Q: The target is the UPF0145 protein YbjQ from Salmonella enteritidis PT4.

Target sequence: MQFSTTPTLEGQSIVEYCGVVTGEAILGANIFRDFFAGIRDIVGGRSGAYEKELRKAREIAFQELGEQAKALGADAVVGIDIDYETVGKDGSMLMVSVSGTAVKTRR

Starting minibinder: PPFTPEDYEMLDQLGEVLQMLFGPDGSPESQKLVAALYQAHPAEYKKMSKAERKEARANVKAALEALRQ

A: All structures and binding effects discussed here are computed predictions, and none is a measurement.

Q: What does changing the binder's alanine 36 to asparagine do?

A: It is predicted to be harmless but no help, so the starting design stays. In helix 2, Ala36 rests against the target's Tyr84. The longer, polar asparagine hydrogen-bonds to the target's strand backbone at Tyr84 and Thr86 and reaches Glu85 and Leu94. However, binder Lys32 loses its bonds to target Asp81 and Ile82, which may offset the gain.

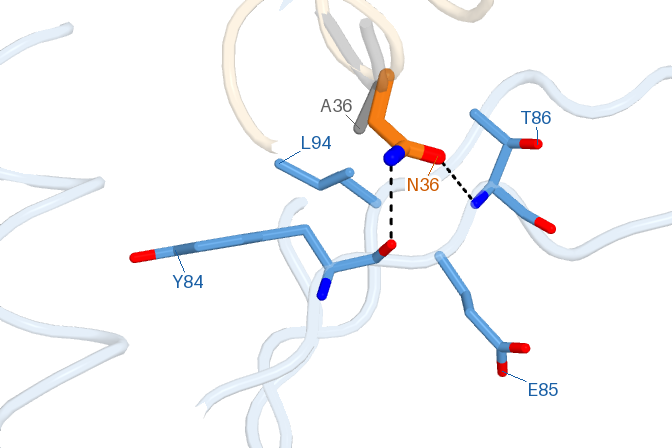
Alanine 36 to asparagine, with the old side chain gray, the new one orange, and target Tyr84, Glu85, Thr86 and Leu94 blue. These views use one predicted model apiece and draw its polar contacts as dashes; a bond that most other predictions lack is treated as absent in the text.

Q: And alanine 36 to asparagine together with proline 42 to arginine?

A: This mutant is far more likely to bind, by the model, and becomes the best design so far. Asn36 makes the same backbone bonds as it does alone, so the difference points to position 42. Neither residue there holds a steady target contact, leaving the gain unexplained by contacts. Removing proline, which cannot donate a backbone hydrogen bond, may steady helix 2.

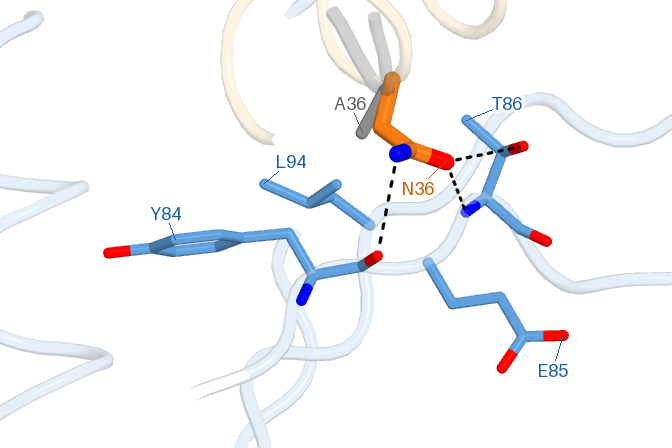
Alanine 36 to asparagine, beside target Tyr84, Glu85, Thr86 and Leu94.

Q: What about leucine 37 to tryptophan, tyrosine 45 to phenylalanine and leucine 67 to valine?

A: The mutant underperforms badly in silico and is dropped. Beforehand, Leu37 touches target Phe32 and Leu54, Tyr45 meets target Phe36, and Leu67 in helix 3 meets target Val43. Afterwards, the binder cannot be placed reliably. Tryptophan may be too bulky, but no single mutation can be blamed.

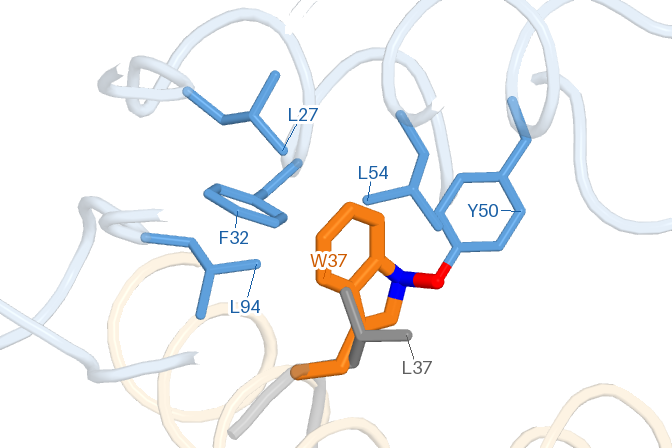
Leucine 37 to tryptophan, with target Leu27, Phe32, Tyr50, Leu54 and Leu94.

Q: How does glycine 15 to proline fare with asparagine 36 to alanine?

A: The modelled interface deteriorates slightly, and neither is kept. Ala36 still touches target Tyr84 but cannot make asparagine's bonds to the strand. Position 15 has no lasting target contact either way, though proline could disturb helix 1, where binder Leu14 and Val17 lose contacts while Leu21 and Phe22 find new ones.

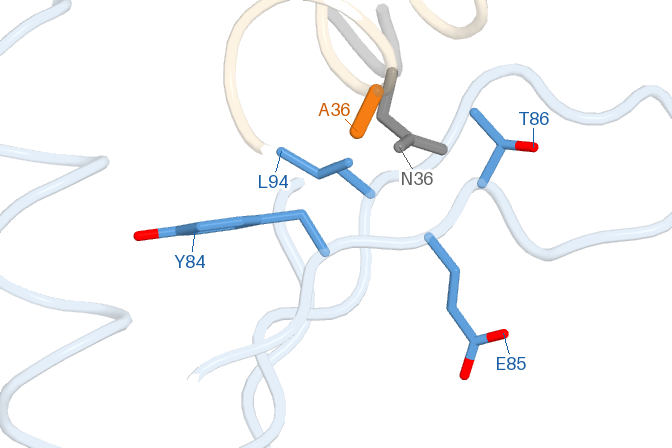
Asparagine 36 to alanine, beside target Tyr84, Glu85, Thr86 and Leu94.

Q: What happens with leucine 37 to methionine?

A: It slightly outperforms the best design so far in silico and is carried forward. This helix 2 side chain shifts from target Phe32 and Leu54 to Tyr50, while binder Leu33 picks up the contact with Leu54. Flexible, unbranched methionine may fit this hydrophobic patch a little more easily.

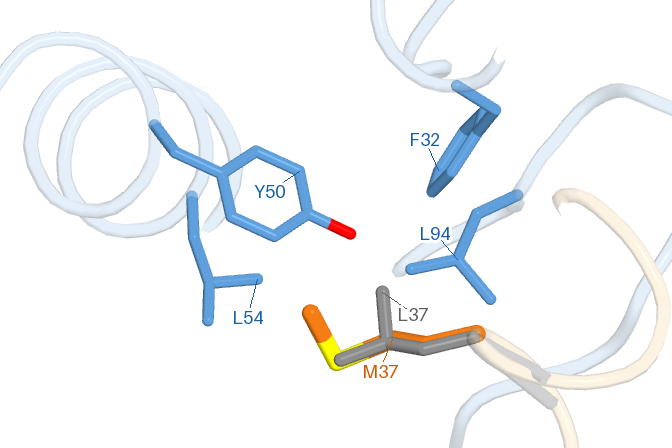
Leucine 37 to methionine, with target Phe32, Tyr50, Leu54 and Leu94.

Q: And alanine 40 to histidine?

A: That is predicted to be very harmful, so alanine stays. Ala40, in helix 2, lies against target Phe32 and Ser92. Histidine keeps Phe32 and hydrogen-bonds to the backbone of target Gly91, but binder Met10 and Phe22 lose target Phe36 and Tyr50, respectively. The ring probably needs more room than this site offers.

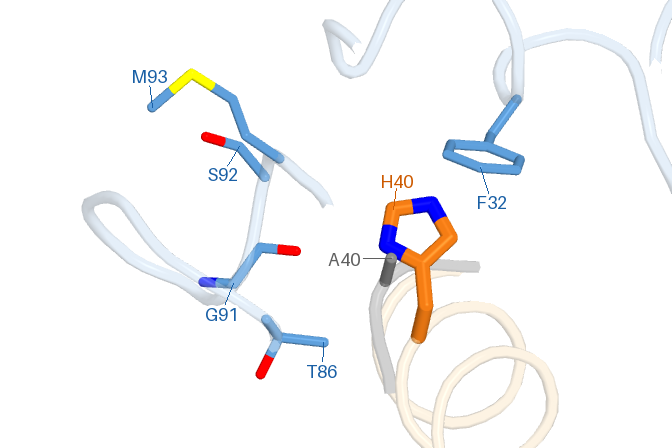
Alanine 40 to histidine, near target Phe32, Thr86, Gly91, Ser92 and Met93.

Q: What comes of leucine 33 to tryptophan, histidine 41 to phenylalanine and tyrosine 45 to valine?

A: By the model, this mutant is far less likely to bind, and it is set aside. All three sit in helix 2. Leu33 touches target Leu54 and Tyr84, and Tyr45 touches target Phe36. His41 nestles among the target's Phe32, Phe35, Phe36 and Tyr50, hydrogen-bonding to Tyr50 and the Phe32 backbone. Phenylalanine cannot make those bonds, but the mutant's placement is too uncertain to show a cause.

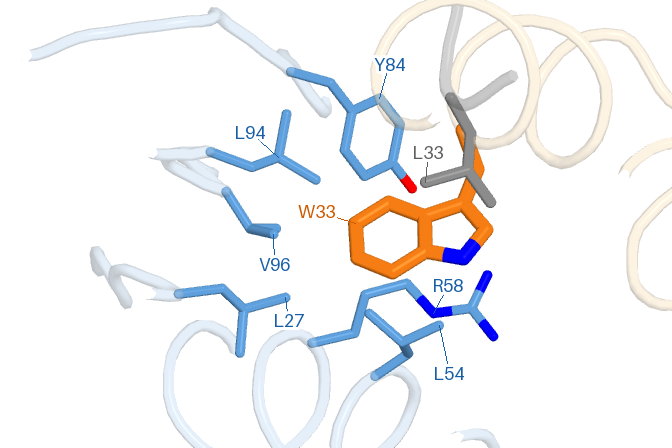
Leucine 33 to tryptophan, with target Leu27, Leu54, Arg58, Tyr84, Leu94 and Val96.

Q: What about glutamine 39 to glutamate?

A: The modelled interface holds about level, and glutamine stays. Both side chains reach from helix 2 to target Thr86. Their similar shapes suggest that this contact is largely indifferent to the added charge.

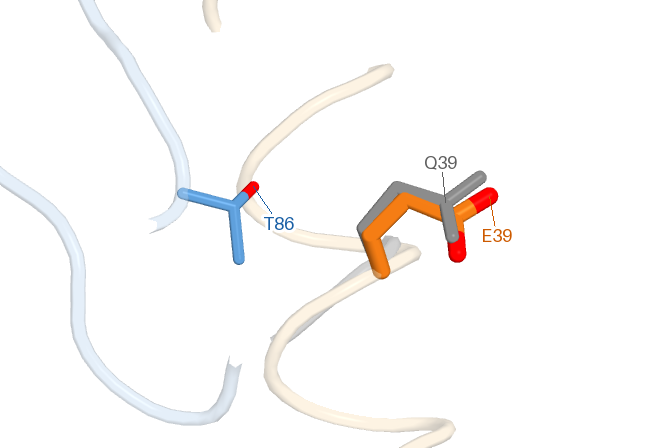
Glutamine 39 to glutamate, beside target Thr86.

Q: How about leucine 18 to tyrosine, histidine 41 to leucine and alanine 62 to glutamine?

A: Together they are predicted to be very harmful, and none is kept. Position 18 in helix 1 still touches target Phe35, and Gln62 in helix 3 adds a hydrogen bond to target Arg40. Leu41 stays against the target's phenylalanines but loses Tyr50 and histidine's hydrogen bonds. That loss is a plausible cause, though it is not isolated.

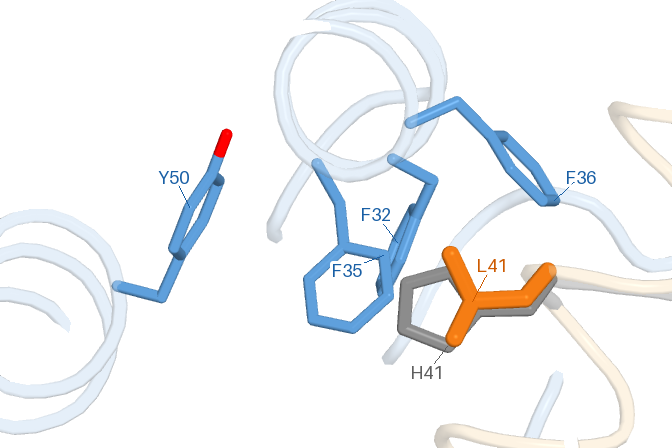
Histidine 41 to leucine, among target Phe32, Phe35, Phe36 and Tyr50.

Q: And histidine 41 to lysine, asparagine 59 to aspartate and leucine 67 to tyrosine?

A: This mutant underperforms severely in silico and is discarded. It yields no trustworthy complex, so only the old contacts offer clues. Lysine would bring a charge into His41's aromatic surroundings, aspartate's side chain cannot donate Asn59's hydrogen bond to the target's Phe36 backbone, and tyrosine is bulkier than the leucine against target Val43. Any of these could contribute.

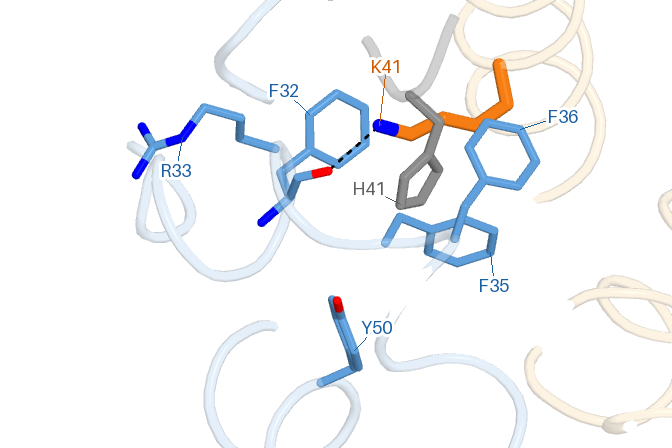
Histidine 41 to lysine, with target Phe32, Arg33, Phe35, Phe36 and Tyr50.

Q: What does glutamate 29 to leucine do?

A: The design becomes slightly less likely to bind, by the model, so glutamate remains. Glu29 in helix 2 only grazes target Ile82 and Tyr84, whereas leucine settles against both. That looks chemically suitable, and the contacts do not explain the decline.

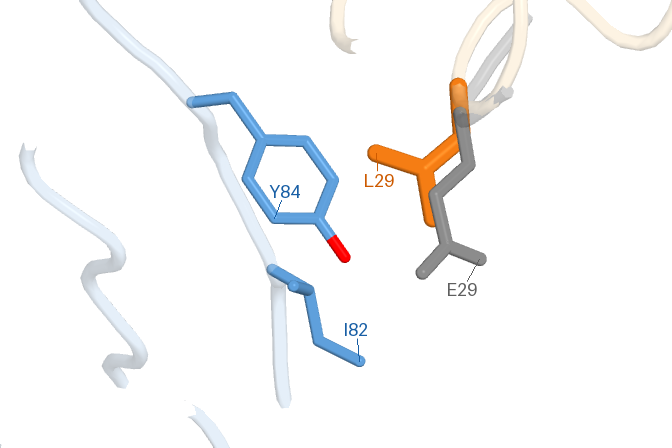
Glutamate 29 to leucine, beside target Ile82 and Tyr84.

Q: And valine 60 to leucine?

A: The modelled interface deteriorates, and valine is retained. Val60 in helix 3 sits against target Phe36, while leucine loses that contact and merely brushes target Phe35 and Ile39. Binder Met10 and Leu14 also lose contacts with this patch, suggesting that the longer side chain upsets the neighbouring fit.

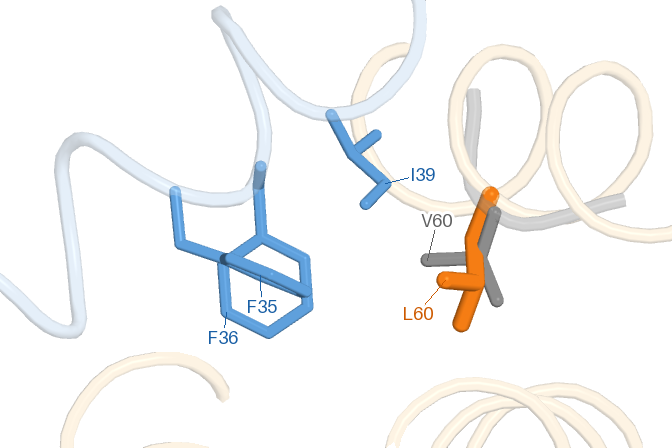
Valine 60 to leucine, near target Phe35, Phe36 and Ile39.

Q: What about phenylalanine 22 to valine, alanine 62 to tyrosine and alanine 66 to methionine?

A: The combination is predicted to be helpful and becomes the best design so far. In helix 1, Phe22 contacts target Tyr50, Glu51 and Leu54, whereas valine hardly reaches Tyr50. In helix 3, Tyr62 keeps alanine's contact with target Arg40, and Met66 lies against target Val43, which alanine only skims. Fuller packing by helix 3 may outweigh the losses in helix 1, but the credit cannot be divided.

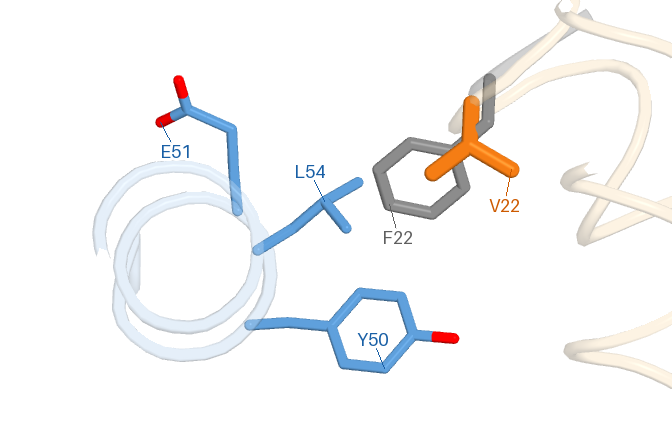
Phenylalanine 22 to valine, with target Tyr50, Glu51 and Leu54.

Q: How does lysine 47 to tyrosine fare?

A: It underperforms by a wide margin in silico, so lysine stays. Lys47, at the end of helix 2, forms a salt bridge with Asp90 in a target loop. Tyrosine touches and hydrogen-bonds to Asp90 but is neutral, which suggests that the positive charge matters.

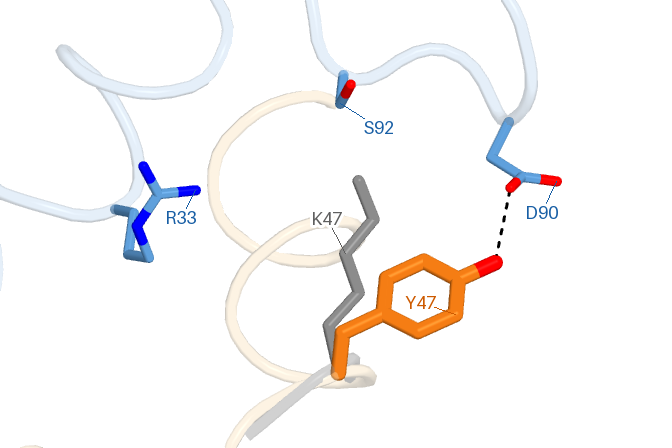
Lysine 47 to tyrosine, near target Arg33, Asp90 and Ser92.

Q: And asparagine 36 to alanine, asparagine 59 to lysine and tyrosine 62 to alanine?

A: The mutant is less likely to bind, by the model, and is not kept. Ala36 gives up the hydrogen bonds to target Tyr84 and Thr86. Lys59 trades hydrogen bonds with target Phe36 and Arg40 for contact with Ala37, while binder Ala62 still touches Arg40. The lost bonds may account for the decline, though the mutations' effects cannot be separated.

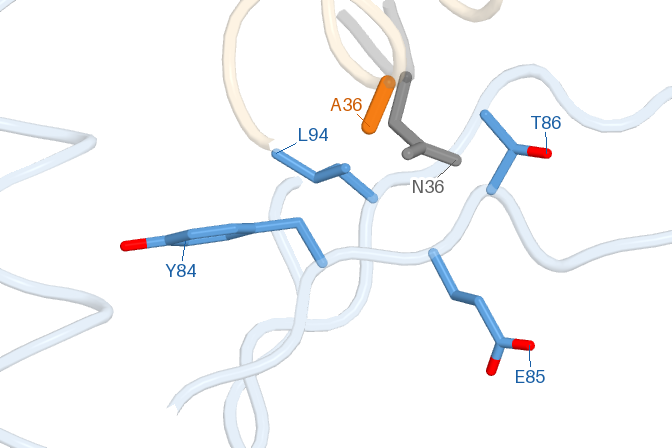
Asparagine 36 to alanine, with target Tyr84, Glu85, Thr86 and Leu94.

Q: Which design is best overall?

A: It carries phenylalanine 22 to valine, alanine 36 to asparagine, leucine 37 to methionine, proline 42 to arginine, alanine 62 to tyrosine and alanine 66 to methionine. It far outperforms the start in silico, and its interface is predicted with confidence.

Final sequence: PPFTPEDYEMLDQLGEVLQMLVGPDGSPESQKLVANMYQAHRAEYKKMSKAERKEARANVKYALEMLRQ

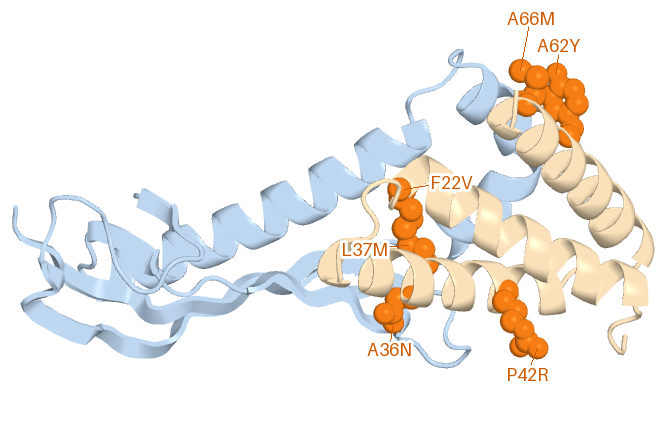
The final complex, with the target pale blue, the binder pale orange and the side chains that differ from the start as orange spheres.

Q: What does this target want from a binder?

A: The predictions favor closely fitted side chains on the target's hydrophobic helical surface. Binder Met37, a small Ala40, His41, Tyr45 and Val60 cover the patch formed by target Phe32, Phe35, Phe36 and Tyr50, while binder Ala63, Met66 and Leu67 meet target Val43. His41 supplies both packing and hydrogen bonds, and every mutant replacing it fares far worse, though always alongside other mutations.

Around that core, they favor matched polar partners: Lys47 for target Asp90, Glu44 and Glu52 for target Arg33, and Asn59 for target Arg40 and the Phe36 backbone. Asn36 bonds to the target's strand, but the large predicted gain appears only when arginine also replaces binder Pro42.

They argue against histidine at 40, leucine at 60 and tyrosine at 47, and less certainly against tryptophan at 33 or 37. An extra contact or hydrogen bond alone is no assurance of better predicted binding.